Mutating a minibinder against a Ciona lectin-domain protein

The target is a C-type lectin domain-containing protein from Ciona intestinalis.

Target sequence: MLLVASSIVVATAEYLVCKSINEVFYSRDINTPHNSTGIRGPPGRPGKRGPTGTVGNPGPVGPPAAVDWDRVETKIRQLVENYTRCSGLIYHGRCIKLIYTAGYGTTKQESENTCHFYNGQLIDIESNEMYDLVYNYVKNAWNSYVDVNLDYVQVWLASTYENNMVRIRNGSSGYVEWYFGYPSSNVDHNVLATTVAIKPIRTRTGMFNIYPSHNRPVPLCEFPL

Starting binder: MSGAFSGLSEEEFRQIIQILARIVRDPNNPFYQRLVDILRSEGLTEDQIRDFLDWILAEAAAQ

In silico complex, binder last:
Amino acid sequence: MLLVASSIVVATAEYLVCKSINEVFYSRDINTPHNSTGIRGPPGRPGKRGPTGTVGNPGPVGPPAAVDWDRVETKIRQLVENYTRCSGLIYHGRCIKLIYTAGYGTTKQESENTCHFYNGQLIDIESNEMYDLVYNYVKNAWNSYVDVNLDYVQVWLASTYENNMVRIRNGSSGYVEWYFGYPSSNVDHNVLATTVAIKPIRTRTGMFNIYPSHNRPVPLCEFPL
Amino acid sequence: MSGAFSGLSEEEFRQIIQILARIVRDPNNPFYQRLVDILRSEGLTEDQIRDFLDWILAEAAAQ
């Protein structure tokens, strides 16, 4: 039984879901861009005390302290295990996975519950580039392991729509690319989903606002690595 | 019993990515082979190891 250190793992439902969707793995060439705020180097350890002297031995501190490898190795193994366990899209330190049982759509609350059951959450879309990557991931995942003949699929997003603004979980403005004819002006249509075209005959795509009890979309979750 | 991701904290993730990036950027780093050995022990092929190292560098640049 592989466990990430100190994780509590719920076995049965997770096993069934993982089995059904983890048989398909998609390209890793979707690695993220790049704009960095470059954080240099690990935090240095203060020299374990060093010193002898009286006061004011800040130490002839050297360079960034040698990393305590034993402590770091445990976290490296955890990162690697999560990375290799991600059968979905890896984006900016997150694993994005479509969670689907054949022929089943969910309300937004049911999809949130599904993601939370696996210690994740519904996806927030941050940018056009992220949307394009996610869109292609969902399309490929659907075509590769779902034996359902659909022209398109719908997936839930975490974002909301109120006062003509799309907002992600932290309250910031969210990225939106509206499906033709959207947004809906009905104030009860306060949550978002996106369409993903599966067959070439389906030429329109995009996001749409709808009521939360709409039950056609499937869960699209993100998990920290 | 595990498929659940057990995420690192945001601070732990940032620290680990930067540590790994320093190792990956310096081919003479004495921890480079230890990193590769960990990746092999987790079952990655040589191509997957290369992809992981590239991902580390991209992720560090994004921070």

All structures and binding effects described here are predicted by computation, not measured in a laboratory.

Q: What does Ser2→Thr + Arg34→His do? The binder's Ser2 has no lasting partner, while Arg34, in helix 2, rests on target Trp69 and forms a salt bridge with Glu73.

A: It ranks about the same, so the starting design stays as the baseline. The binder docks differently, with Thr2 on target Trp69 and His34 on Leu79. The new contacts may offset the lost salt bridge.

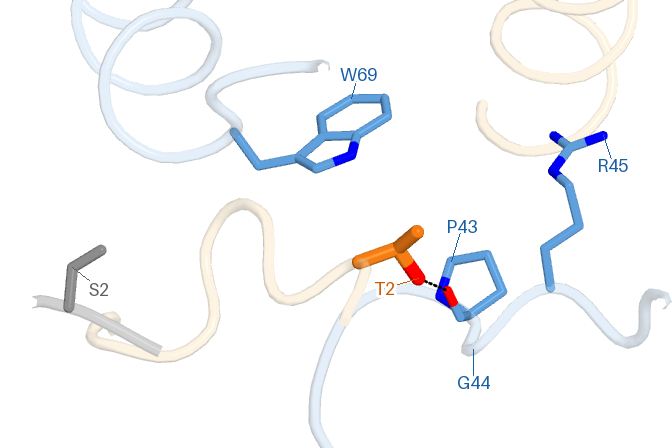
Ser2→Thr, with the old side chain gray, the new one orange and target residues, including Arg45 and Trp69, blue. In every panel, a dashed line is a polar contact in that particular model; the text goes by what most predictions agree on, which may be fewer bonds.

Q: How does Glu42→Trp fare? This helix 2 glutamate pairs with target Arg77, touches Val80 and lies near the similarly charged Glu81.

A: It ranks far worse. Trp42 lies against target Glu73, Ile76, Arg77 and Val80, but in a different binding arrangement. The bulky ring may not fit the original one.

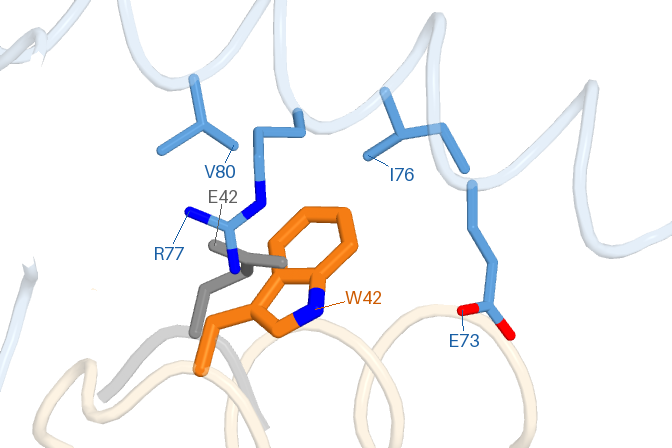
Glu42→Trp with target Glu73, Ile76, Arg77 and Val80.

Q: What about Leu20→Ala, where the binder's helix 1 meets target Ile76?

A: This is expected to hurt badly. Ala20 loses the contact and the binder shifts, probably because a methyl group is too short to fill leucine's place in the hydrophobic interface.

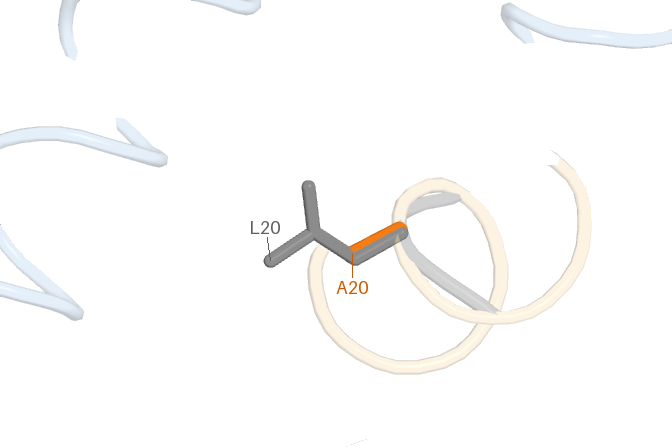
Leu20→Ala, with no target residue near enough to draw.

Q: What comes of Ala4→Gly + Phe13→Tyr? Ala4, in the binder's opening loop, grazes target Arg85, Tyr118 and Asn119. Phe13, in helix 1, sits against target Leu79, Gly93 and Leu225.

A: The pair ranks better and becomes the baseline. Tyr13 keeps the ring's contacts and adds a hydrogen bond to the backbone of target Gly93, while Gly4 makes only faint contact. Either the added hydroxyl or a more flexible loop could be responsible.

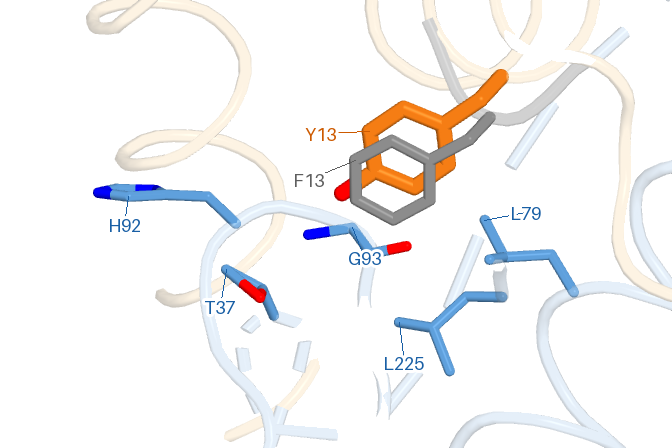
Phe13→Tyr with target Leu79, His92, Gly93 and Leu225.

Q: How does Gln15→Val + Ile17→Val compare? Both are in helix 1, where Gln15 has no regular partner and Ile17 just brushes target Leu79.

A: The ranking is essentially unchanged, and the baseline stays. Val15 reaches target Ser20 and Val17 still skims Leu79, which suggests that both positions are peripheral.

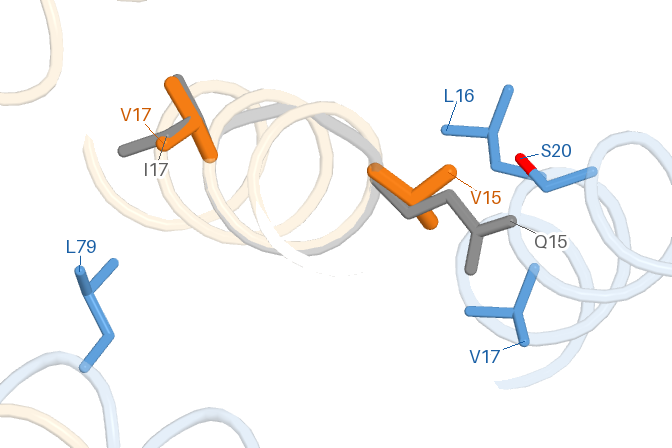
Gln15→Val + Ile17→Val with target Ser20 and Leu79.

Q: What happens with Asp51→Glu + Glu59→Lys in helix 3? In the baseline, Asp51 lightly touches target Tyr83, and Glu59 grazes His92 and Gly93.

A: The design ranks worse. It docks differently, with Glu51 brushing target Arg45 and Lys59 finding no stable partner. The charge reversal is a plausible cause, though this trial cannot separate the mutations.

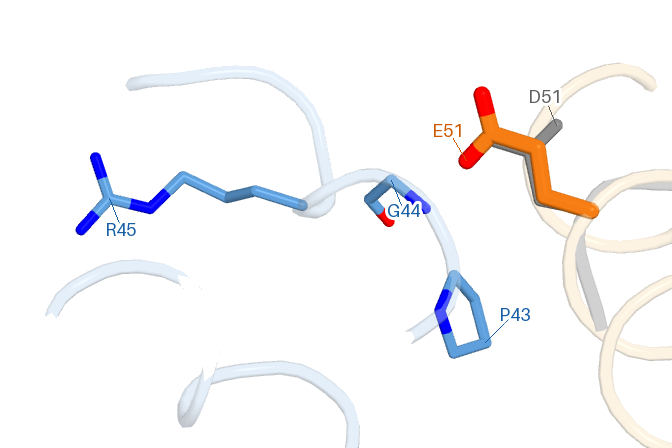
Asp51→Glu with target Pro43, Gly44 and Arg45.

Q: And Glu59→Ser alone, at that same light contact with target His92 and Gly93?

A: It ranks far worse, and the binder can no longer be placed reliably. Glutamate's length or charge seems to matter, although its faint contacts in this baseline do not explain so large a drop.

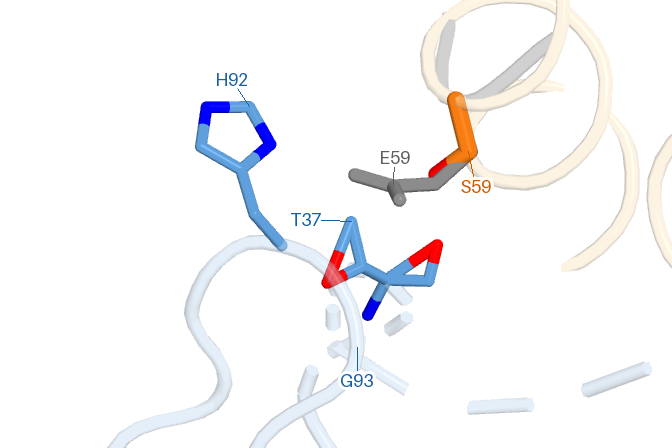
Glu59→Ser laid onto the baseline's pose, with target Thr37, His92 and Gly93.

Q: What is the effect of Ser2→Asp + Glu42→His? The binder's Ser2 now grazes target Ser6, Arg85 and Tyr118, and its Glu42 rests on Val80.

A: These mutations are expected to help, and both join the baseline. Asp2 hydrogen-bonds to target Asn119, while His42 touches Val80 and Glu81. Histidine may suit the site by removing a negative charge near Glu81 without tryptophan's bulk, but the gain could also come from Asp2.

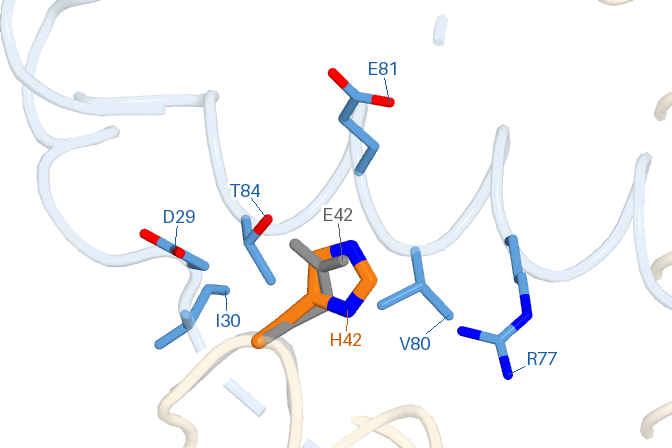
Glu42→His with target Arg77, Val80, Glu81 and Thr84.

Q: Where does Arg40→Ile + Ala62→Val land? Arg40, in helix 2, makes no lasting contact, and Ala62, in helix 3, only just reaches target His92.

A: It comes out about level and is not kept. Ile40 stays out of contact and Val62 settles against target His92, apparently adding little at this edge.

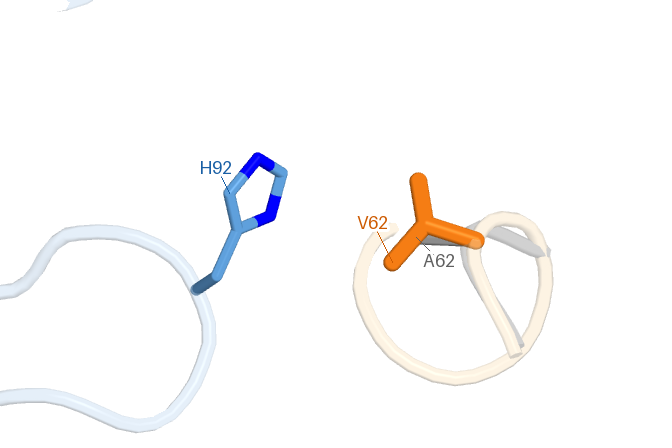
Ala62→Val with target His92.

Q: What follows from Gly4→Glu + Gly43→Pro, both in binder loops? Gly4 shares a backbone hydrogen bond with target Tyr118, while Gly43 has no regular partner.

A: The pair is expected to hurt. Glu4's backbone bonds to target Arg85 instead, and Pro43 remains unengaged. Either loop may need glycine's freedom to bend.

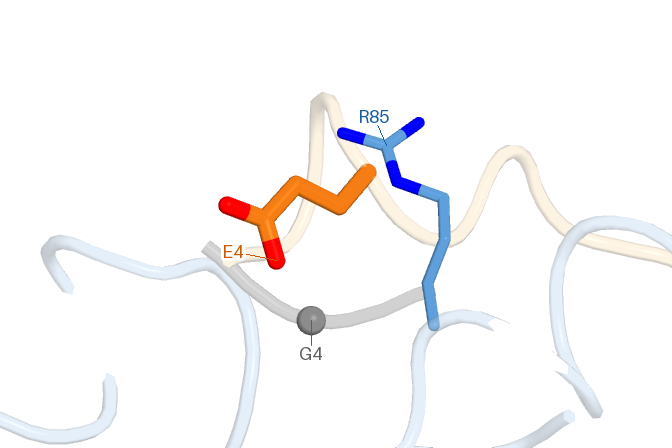
Gly4→Glu with target Arg85.

Q: What about Pro30→Tyr + Tyr32→Phe, around the start of helix 2, where neither residue holds a contact with the target?

A: The ranking hardly moves, and the baseline stands. Neither new ring engages the target, which probably explains why.

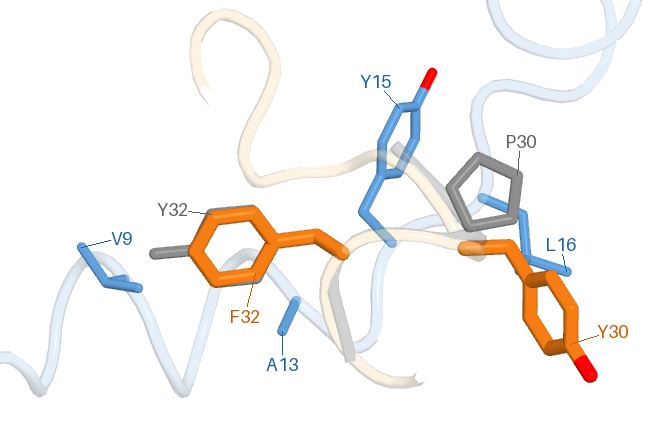
Pro30→Tyr + Tyr32→Phe with target Val9, Ala13, Tyr15 and Leu16.

Q: What does Phe5→Trp do? This ring in the binder's opening loop lies among target Asn82, Arg85, Cys86, Cys95, Phe223 and Leu225.

A: It ranks better and is carried forward. Trp5 trades target Cys86 and Leu225 for Ile21, Phe25 and Pro224. It hydrogen-bonds to the backbone of Pro224 and takes over binder Gly4's backbone bond with target Tyr118. The larger ring probably fills the pocket more fully, and it offers an NH donor that phenylalanine lacks.

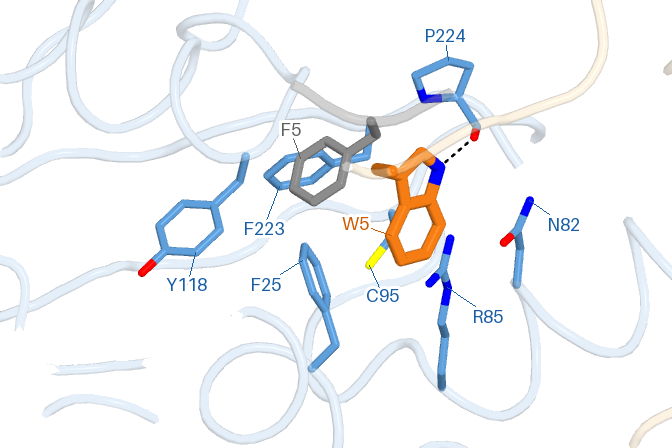
Phe5→Trp with target Phe25, Tyr118, Phe223 and Pro224.

Q: How does Glu59→Ala fare, now that the glutamate both touches and hydrogen-bonds to target His92?

A: The design ranks far worse. Ala59 loses both interactions. Together with the serine and lysine trials, this suggests that the position needs an acidic side chain with enough reach.

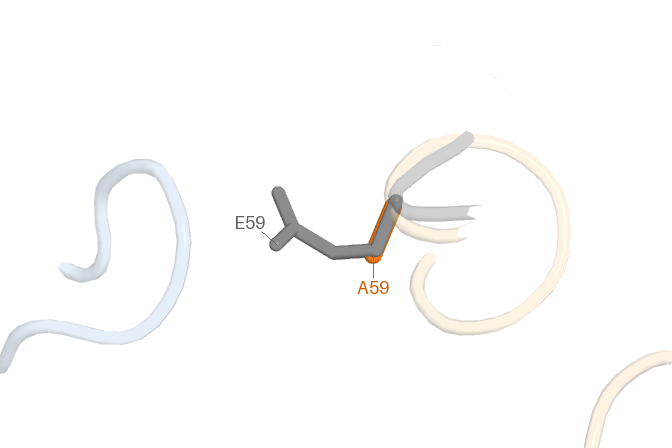
Glu59→Ala, with no target residue near enough to draw.

Q: What comes of Ile16→Leu + Asp51→Glu? Ile16, in helix 1, leans on target Lys75 and Ile76, and the binder's Asp51 skims Tyr83.

A: There is little difference, so neither is kept. Leu16 retains those partners and adds target Phe25 and Leu79, while Glu51 still only skims Tyr83. Both mutations preserve the side chain's character, which may be why they are tolerated.

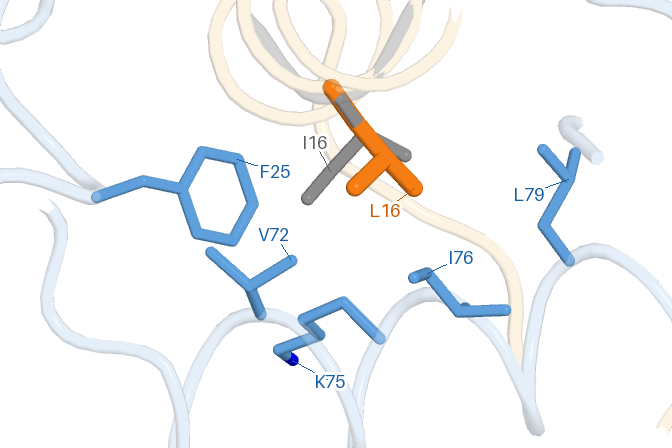
Ile16→Leu with target Phe25, Lys75, Ile76 and Leu79.

Q: What happens with Trp5→Phe + Tyr13→Phe? The binder's Trp5 occupies the pocket by target Phe25 and Pro224, and its Tyr13 touches Leu79, His92, Gly93 and Leu225.

A: Restoring both phenylalanines is expected to hurt. Phe5 loses target Ile21, Phe25 and Pro224 along with tryptophan's hydrogen bonds, and Phe13 loses His92. This fits the earlier gain from Trp5 but leaves Tyr13's own contribution unsettled.

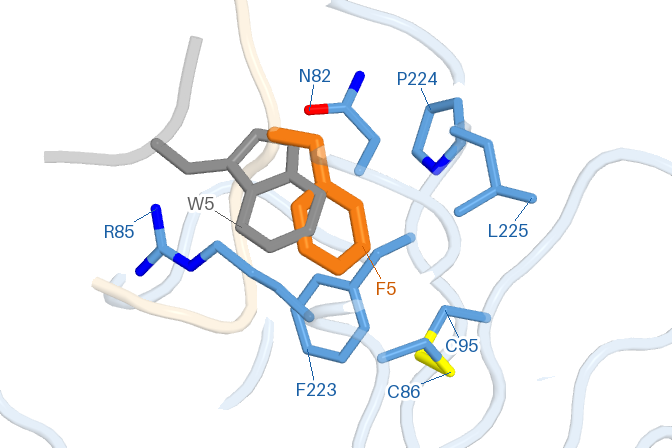
Trp5→Phe with target Asn82, Arg85, Phe223 and Pro224.

Q: How does Ser6→Gln compare? This binder loop residue hydrogen-bonds through its backbone to target Gln78 and Asn82.

A: It ranks about the same and is not adopted. Gln6 makes the same bonds, presumably because they do not depend on the side chain.

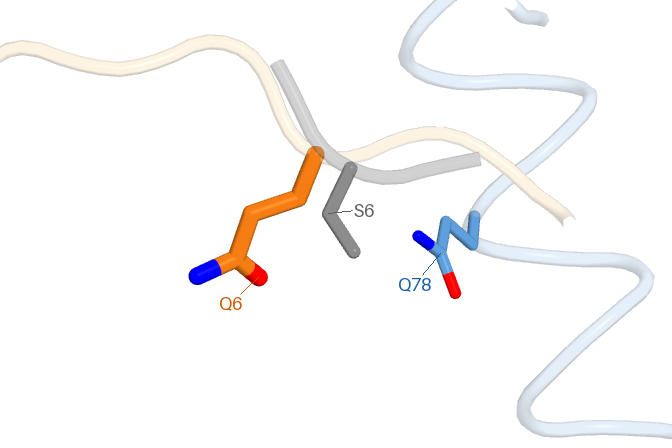
Ser6→Gln with target Gln78.

The best design carries Ser2→Asp + Ala4→Gly + Phe5→Trp + Phe13→Tyr + Glu42→His. It ranks far better than the start, and its interface is predicted with confidence.

Final binder: MDGGWSGLSEEEYRQIIQILARIVRDPNNPFYQRLVDILRSHGLTEDQIRDFLDWILAEAAAQ

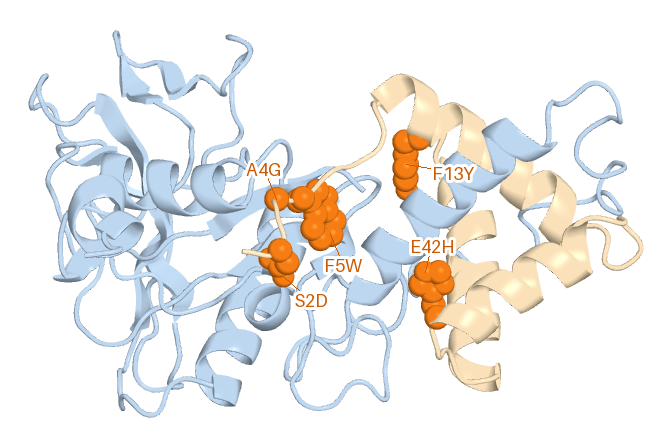
The final complex, with the target pale blue, the binder pale orange and the side chains that differ from the start as orange spheres.

The predictions favor a binder that lays a hydrophobic face along the target helix running from Trp69 to Arg85. Binder Leu20 against target Ile76 is the best-supported part of that face, and position 16 accepts isoleucine or leucine. The binder's Phe31, Ile38, Leu39, Phe52 and Trp55 also line it, though they were not varied.

Beyond that face, the predictions favor tryptophan at binder position 5, in the pocket by target Phe25 and Pro224, and glutamate at 59, facing target His92. Binder Tyr13 near target Gly93 and His42 near Glu81 look suitable, but their gains came jointly with Gly4 and Asp2, respectively.

The mutations to avoid are alanine at binder position 20, tryptophan at 42 and loss of the glutamate at 59. Replacing the loop glycines at 4 and 43 together also ranks worse, while extra hydrophobic groups at the margins offer little predicted benefit.